# Shaping a minibinder against a viral nucleoside diphosphate kinase

The target was a nucleoside diphosphate kinase from an unclassified virus.

Target sequence: MNQRTFALVKSGAVSRGSVPRILDIIRAGGLEIVREEAVVPLSLDVAKQLYCGKEDMPYWTILMVSVTGSSGVYAMVLEGPDAVKKWRAMMGASKCDGSPTWRDTIRGRFGGPGEADNAVHGSDSPEAAEREIELFFPCVKH

Starting binder sequence: QLSEEQRDEFLEAMEEFGPDGIIEIFRALLHDNPEVFKELFESSSSMRAWMEEAMKEGDKKKAKEFQKEVDEVMQ

Predicted complex (target, then binder):
């Protein structure tokens, strides 16, 4: 069952040069990168749309900060079996959860100081994935 | 002025990051992308309230330095 999800490397990890290693981990995890684009910098308008519509996102301002750094972000569409769930598992928890495996997650390896710089974003549902993919990779063709 | 929901979100952030952590989050954006910082600061009353509360509760020297930096960007 091939599914697509949206994935983003956030400004902190981009600024640290982490994109190539993160891409290697994505591929090693069995997800195909079917779209990719550096967005330098991510406009505030697009960032607002990425994080809009969720009343229960208590850290919205902090999320905005995490993607609006001057180094920009790296946007991707990932494809594979159960890709939404798989990408989120690869990302890890947004903060250290005390588990010995958290340090092996992308967030554990590439996150910066403070939990606002947690390296990556991933869609939390297939419906969110469709919206976020369209936001960053709109179908503009003829 | 924070709504009740915004205040609940702020208290969760204070528990997670501490007041100095909140200051450093906003300070990092100010240094890295001052134009975006300025736009968010002007358009978001919750950001302004979070910064004000964090500066009251945090290290006074750090808060004073940050306020000076904010004033420079916003003038």
């Amino acid at each position: 069952m091939n599914q697509r999800t949206f994935a983003l490397v956030k400004s902190g990890a981009v600024s640290r040069g982490s994109v190539p290693r993160i891409l290697d981990i994505i591929r090693a995890g069995g997800l195909e990168i079917v779209r990719e684009e550096a967005v330098v910098p991510l406009s505030l308008d697009v960032a607002k749309q990425l994080y809009c519509g969720k009343e229960d996102m208590p850290y919205w301002t902090i999320l905005m900060v995490s993607v609006t750094g001057s180094s920009g972000v790296y946007a991707m569409v990932l494809e594979g079996p159960d890709a939404v769930k798989k990408w989120r598992a690869m990302m890890g928890a947004s903060k250290c959860d005390g588990s010995p495996t958290w340090r092996d997650t992308i967030r554990g390896r590439f996150g910066g100081p403070g939990e606002a710089d947690n390296a990556v974003h991933g869609s939390d549902s297939p419906e969110a994935a469709e919206r976020e993919i369209e936001l960053f990779f709109p179908c503009v063709k003829h | 002025q924070l709504s009740e929901e915004q205040r609940d979100e702020f208290l969760e952030a204070m528990e997670e990051f501490g007041p100095d952590g909140i200051i450093e989050i906003f300070r990092a954006l100010l240094h890295d992308n001052p134009e975006v910082f300025k736009e968010l600061f002007e358009s978001s009353s919750s950001m302004r309230a979070w910064m004000e509360e964090a500066m009251k509760e945090g290290d006074k020297k750090k808060a004073k330095e940050f306020q000076k930096e904010v004033d420079e960007v916003m003038q």

All structures, and every gain, loss or tie in binding, were computed rather than measured.

## Helix 1 and the end of helix 2

Step 1 took the starting design as the template, the best design so far, and changed glutamate 9 to leucine. This helix 1 glutamate had rested against target Pro58. The variant's predicted binding was weaker than the template's. It could not be placed reliably on the target, so no contacts explained the loss.

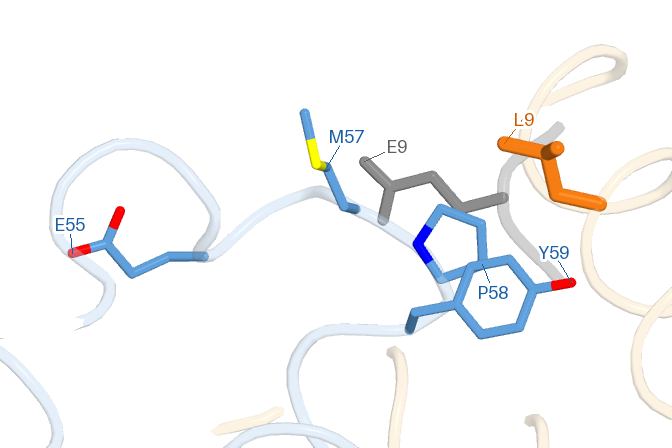
Glutamate 9 to leucine, with the old side chain gray, the new one orange, and target Glu55, Met57, Pro58 and Tyr59 blue. Dashes in these pictures mark polar contacts in a single prediction; the text follows the consensus of the predictions, so the two can differ.

Step 2 changed aspartate 32 to tyrosine in helix 2. The aspartate had lain against target Gly69 and Ser70, hydrogen bonding to the serine's backbone and side chain. The mutation yielded a looser predicted binder. Its position was uncertain, but a bulky ring probably could not reproduce the short carboxylate's bonds.

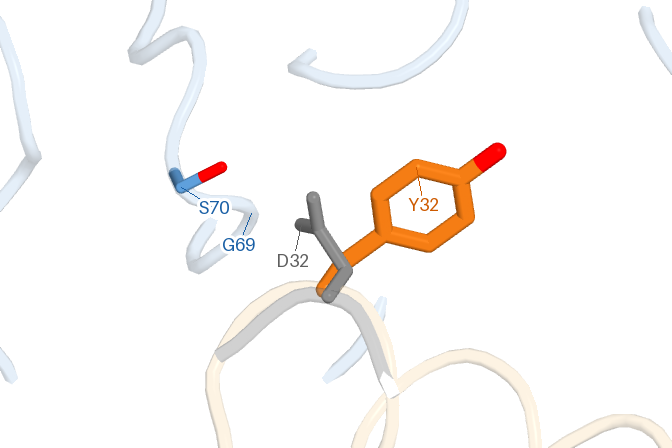
Aspartate 32 to tyrosine, laid onto the earlier pose beside target Gly69 and Ser70.

## In and around the hydrophobic center

Step 3 changed phenylalanine 41 to tyrosine, at a helix 3 site with no lasting target contact. The modelled interaction was essentially undisturbed, and the template stayed. Tyr41 did not engage the target either. Contacts appeared elsewhere, including a salt bridge from binder Glu39 to target Lys48, without evident benefit.

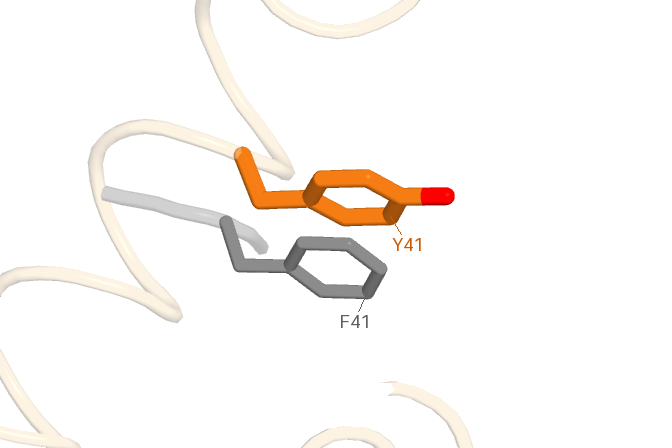
Phenylalanine 41 to tyrosine, with no target residue near enough to draw.

Step 4 combined phenylalanine 10 to alanine, phenylalanine 17 to asparagine and leucine 29 to histidine. In helix 1, Phe10 had made no stable contact, while Phe17 had touched target Tyr59, Ile62 and Glu115. Leu29, in helix 2, had met target Val65. According to the prediction, this variant bound better, and it became the template.

The binder shifted: Ala10 reached target Tyr59, Asn17 had no regular partner, and His29 kept the contact with target Val65 while hydrogen bonding to Thr68. Histidine can both pack and bond, which may suit this border between nonpolar and polar surface, but no mutation could be credited alone.

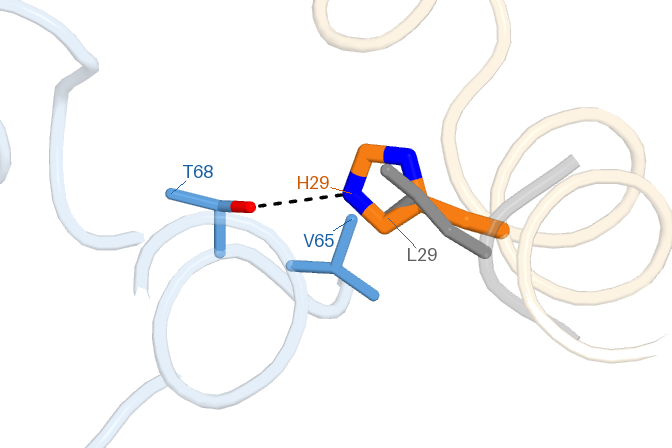
Leucine 29 to histidine, beside target Val65 and Thr68.

Step 5 changed leucine 11 to lysine, where helix 1 only grazed target Tyr59. The variant's computed binding was on par with that of the template, which was retained. Lys11 likewise just brushed Tyr59, suggesting a site peripheral enough to accept a charge.

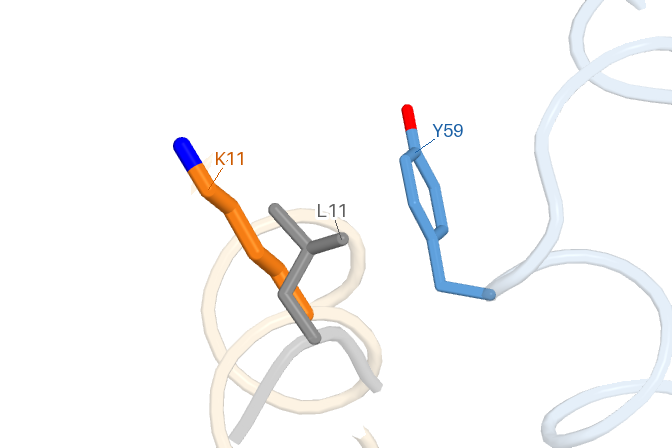
Leucine 11 to lysine, near target Tyr59.

Step 6 changed tryptophan 50 to phenylalanine in helix 4, where the indole had sat against target Pro58 and Ile62. This yielded a far tighter predicted binder and was carried forward. Phe50 kept both partners as the binder resettled. Binder Gln6 now met target Pro58 and bonded to the Asp56 backbone, and binder Phe26 reached target Ile62. The smaller ring may have let the surrounding helices seat more closely.

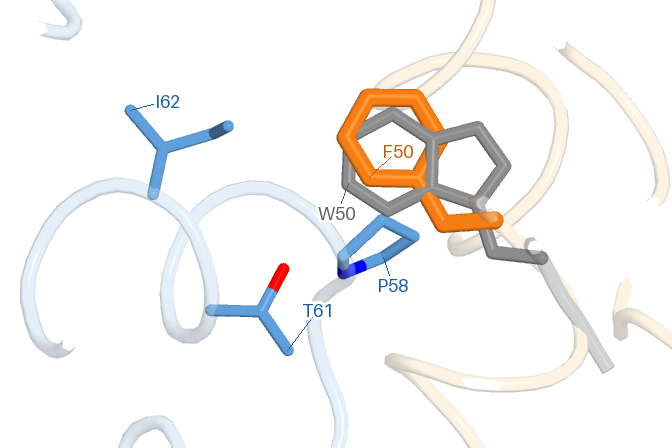
Tryptophan 50 to phenylalanine, beside target Pro58, Thr61 and Ile62.

## Polar contacts with the target's loops

Step 7 combined glutamate 9 to lysine, isoleucine 22 to asparagine and aspartate 32 to phenylalanine. Glu9 by now lay along target Met57, Pro58 and Tyr59, bonding to the Tyr59 backbone. Ile22, in helix 2, skimmed target Ile62, and Asp32 held target Ser70. With these mutations, the predicted interaction was severely undermined, and no reliable arrangement emerged. Lost hydrogen bonds at binder positions 9 and 32 were plausible causes, though the three effects could not be separated.

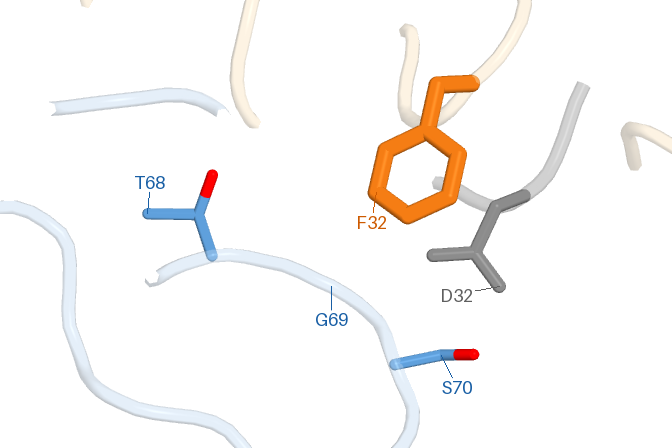
Aspartate 32 to phenylalanine, beside target Thr68, Gly69 and Ser70.

Step 8 combined glutamate 16 to tyrosine, asparagine 17 to histidine and serine 43 to alanine. In helix 1, Glu16 had formed a salt bridge with target Lys95 while sitting near the like-charged Glu115. Asn17 had lightly touched target Gly114 and Glu115, and Ser43, in helix 3, had grazed target Lys48. The prediction had this variant binding worse than the template.

In a shifted pose, Tyr16 merely brushed target Gly114, His17 met that glycine and bonded to the target's Glu115 backbone, and Ala43 had no steady partner. Losing the salt bridge, along with binder Gln6's contacts, may have outweighed the gains.

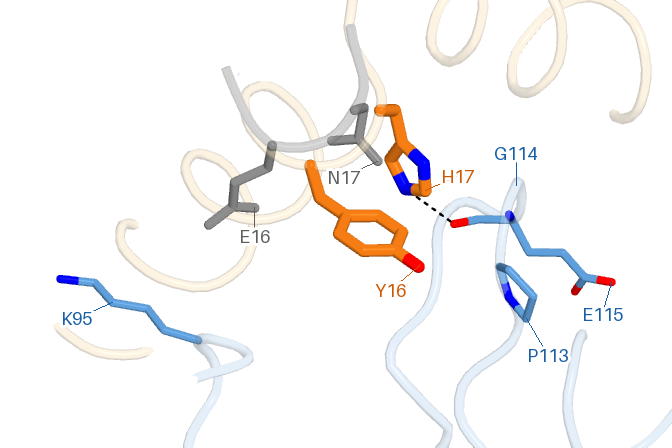
Glutamate 16 to tyrosine and asparagine 17 to histidine, near target Lys95, Pro113, Gly114 and Glu115.

## Along the target helix around Pro58 and Thr61

Step 9 changed alanine 10 to tryptophan, replacing a methyl group that rested on target Pro58. The variant's expected binding was far weaker than the template's. Trp10 still touched Pro58, but binder Gln6 lost that contact, and binder Glu16 lost its salt bridge to target Lys95. The large ring probably disturbed the seating of helix 1.

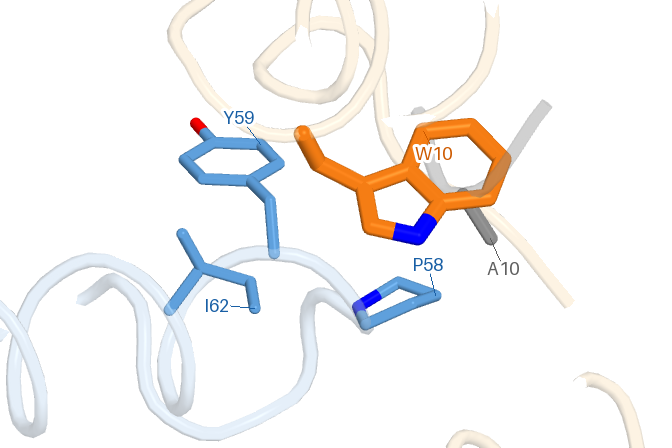
Alanine 10 to tryptophan near target Pro58, Tyr59 and Ile62, with the old binder laid onto the new pose.

Step 10 changed leucine 40 to isoleucine in helix 3, where the leucine had nestled against target Trp60 and Met64. The swap produced a much looser binder in the model. Ile40 touched target Leu44 instead, and binder Ile25 lost target Ile62. Isoleucine branches closer to the backbone than leucine, so shape apparently mattered even at equal size.

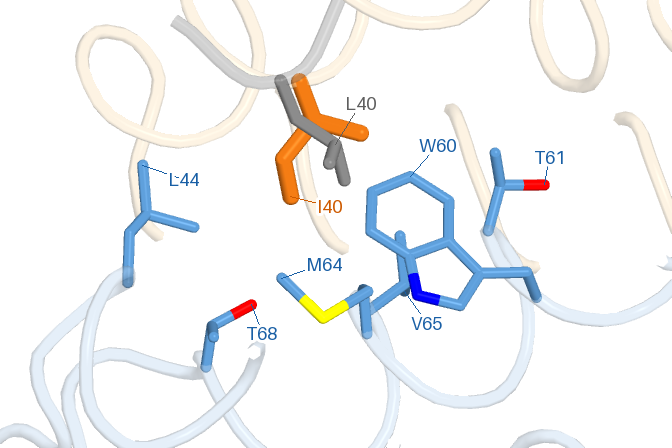
Leucine 40 to isoleucine, among target residues including Leu44, Trp60 and Met64.

Step 11 combined glutamine 6 to methionine, phenylalanine 26 to tyrosine and glutamate 39 to glutamine, in helices 1, 2 and 3 respectively. Gln6 had touched target Asp56 and Pro58, bonding to the former's backbone. Phe26 had covered target Thr61, Ile62 and Val65, and Glu39 had leaned on target Leu44. Together, the mutations greatly undermined the computed interaction.

Tyr26 and Gln39 kept the old partners, and Tyr26 added a hydrogen bond to target Thr61. However, the pose moved, taking Met6 to target Tyr51 and Leu63 and pairing binder Glu5 and Glu9 with target Arg88 and Arg107. These new salt bridges seemingly did not compensate for displacing helix 1, and the responsible mutation remained unknown.

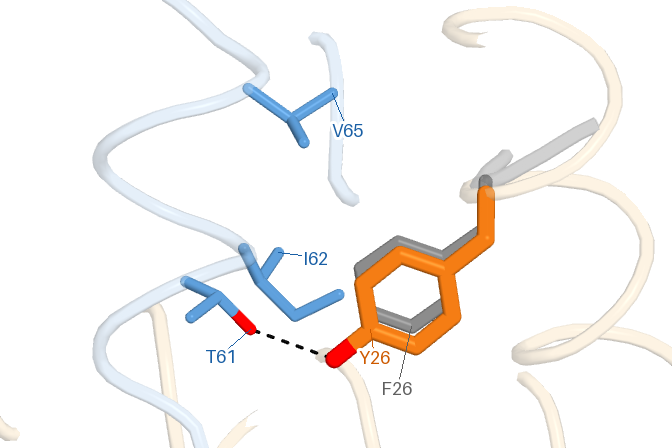
Phenylalanine 26 to tyrosine, beside target Thr61, Ile62 and Val65.

## The surfaces near target Asp56 and Ser70

Step 12 changed serine 46 to tryptophan in helix 4. The serine had bonded to the backbone of target Glu55 and touched Asp56. According to the prediction, the variant bound far worse than the template. Trp46 reached target Pro58, but binder Glu9 lost target Met57, binder Ala10 lost target Pro58, and the salt bridge to target Lys95 broke. The indole may have crowded helix 1.

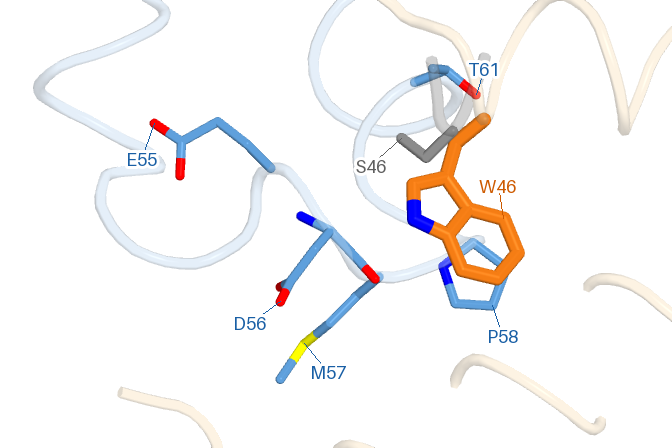
Serine 46 to tryptophan, near target Glu55, Asp56, Met57 and Pro58.

Step 13 changed aspartate 32 to alanine, removing the carboxylate that bonded to target Ser70. Predicted binding was far weaker than the template's, with no dependable placement. Since alanine adds no bulk, the missing hydrogen bonds were the likelier cause.

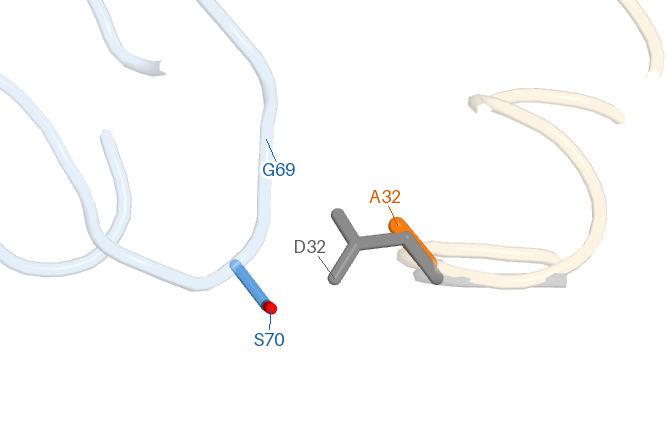
Aspartate 32 to alanine, beside target Gly69 and Ser70.

Step 14 changed serine 46 to isoleucine, at the site contacting target Glu55 and Asp56. This gave a tighter predicted binder, which became the template. Ile46 gave up the hydrogen bond but fitted against target Asp56 and Pro58 with no losses elsewhere. A medium nonpolar side chain could apparently use the proline surface without the disruption tryptophan caused.

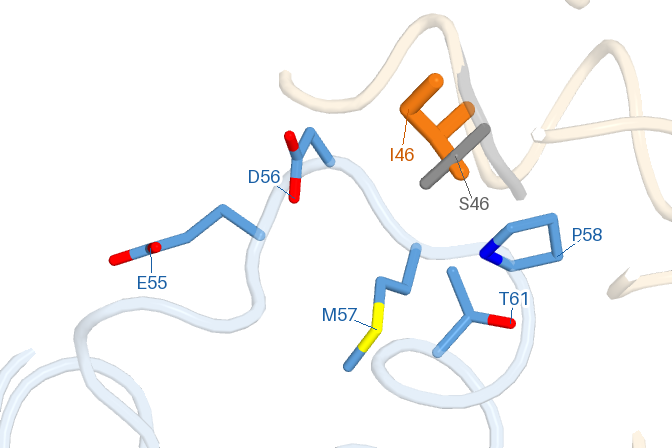
Serine 46 to isoleucine, near target Glu55, Asp56, Met57 and Pro58.

Step 15 changed alanine 13 to isoleucine, at a helix 1 position lacking any persistent target contact. The modelled interaction was reinforced, and the mutation joined the template. Ile13 reached target Pro58 and Tyr59, probably filling space beside their rings that a methyl group could not. Binder Glu5 also gained target Met57, while binder Phe26 lost target Ile62.

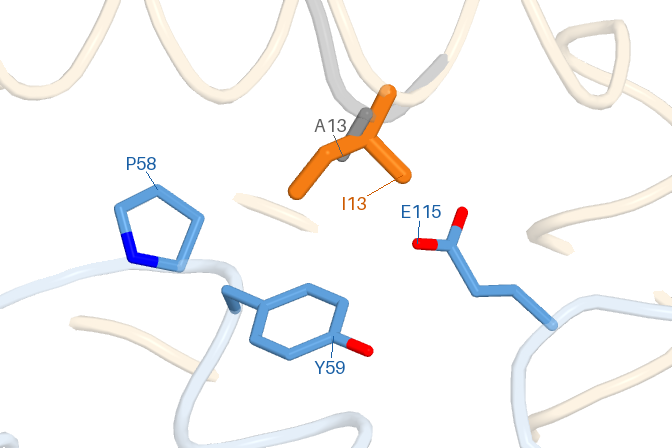
Alanine 13 to isoleucine, beside target Pro58, Tyr59 and Glu115.

## The edge at target Leu44 and Ser70

Step 16 changed glutamate 39 to lysine, reversing a charge beside target Leu44. By the prediction, binding was about the same, so the template stood. Lys39 also leaned on Leu44, suggesting that this contact relied on the side chain's carbon stem more than its charge.

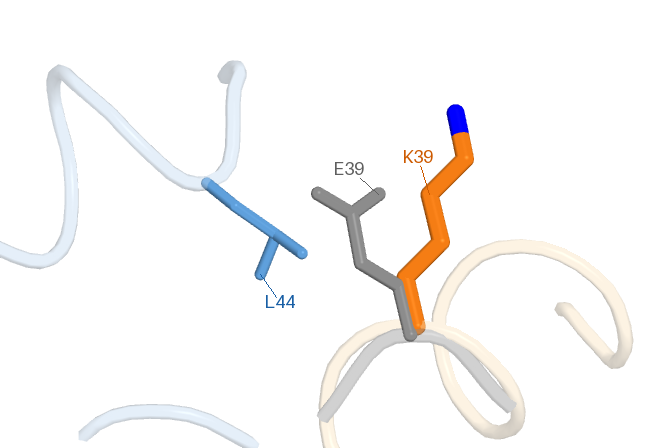
Glutamate 39 to lysine, beside target Leu44.

Step 17 applied aspartate 32 to alanine to the updated template, where Asp32 still bonded to target Ser70. The variant's computed binding was weaker. This time a pose was resolved, with Ala32 scarcely reaching Ser70 and binder His29 no longer packed against target Thr68. The better fit elsewhere may have cushioned the loss of the hydrogen bonds.

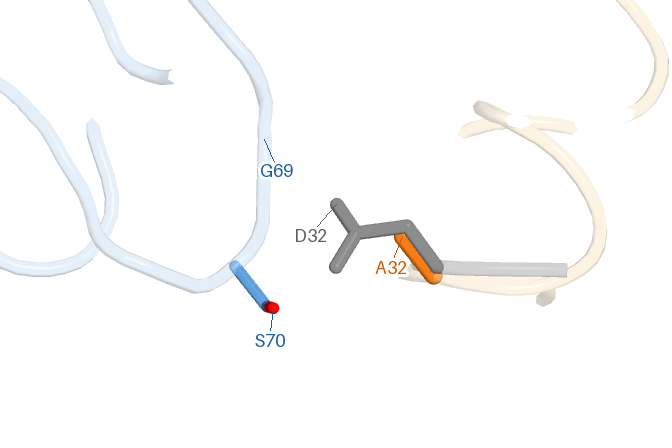
Aspartate 32 to alanine, near target Gly69 and Ser70.

Step 18 changed aspartate 32 to tyrosine at the same contact with target Ser70. The result was a looser predicted binder. Tyr32 only skimmed the serine, while binder Asn33 moved its hydrogen bond from the backbone of target Thr68 to that of Ser70. This apparently did not replace what the aspartate supplied.

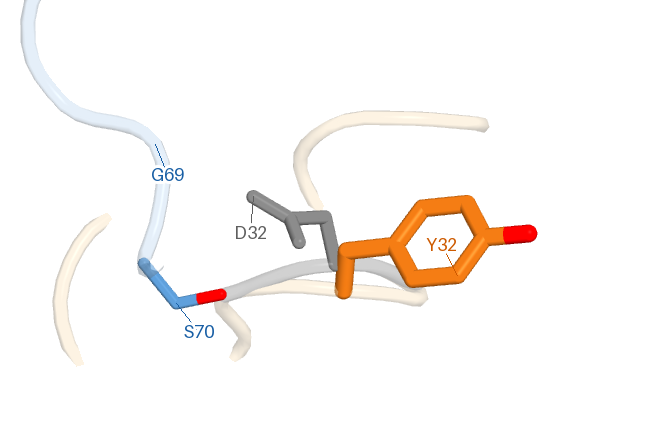
Aspartate 32 to tyrosine, near target Gly69 and Ser70.

## The interface as a whole

The best design was the template from step 15, predicted to bind far better than the start. It carried phenylalanine 10 to alanine, alanine 13 to isoleucine, phenylalanine 17 to asparagine, leucine 29 to histidine, serine 46 to isoleucine and tryptophan 50 to phenylalanine.

Final binder sequence: QLSEEQRDEALEIMEENGPDGIIEIFRAHLHDNPEVFKELFESSSIMRAFMEEAMKEGDKKKAKEFQKEVDEVMQ

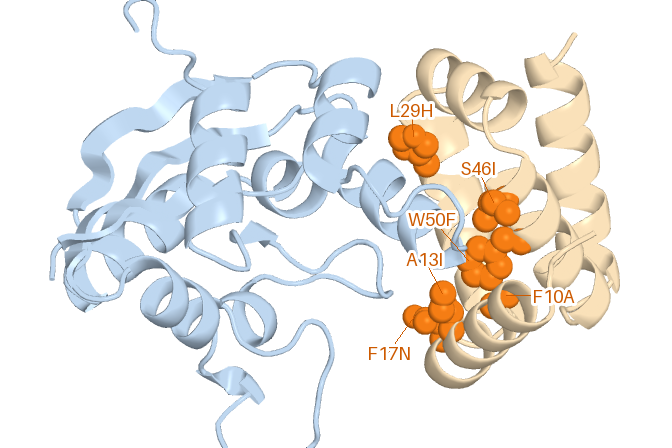
The final complex, with the target pale blue, the binder pale orange and side chains that differ from the start as orange spheres.

The predictions favored surrounding target Pro58 and its neighbors with nonpolar side chains of fitting size: isoleucine at binder positions 13 and 46, phenylalanine at 50 and a small alanine at 10. Farther along, binder Ile25, Phe26 and Met47 covered target Thr61, Ile62 and Val65, while binder Leu40 fitted against target Leu44, Trp60 and Met64.

Around this center, they favored polar side chains with specific partners, most clearly binder Asp32 with target Ser70. Binder Gln6, Glu9 and Asn33 bonded to the target backbone at Asp56, Tyr59 and Thr68. Binder Glu16, Asn17 and His29 paired with target Lys95, Glu115 and Thr68, although their individual contributions were never isolated.

Binder positions 11, 39 and 41 tolerated the single mutations tried. The predictions argued against tryptophan at 10, 46 or 50, isoleucine at 40, and replacing Glu9 or Asp32. Added contacts tended to pay off when they left the rest of the binder well seated.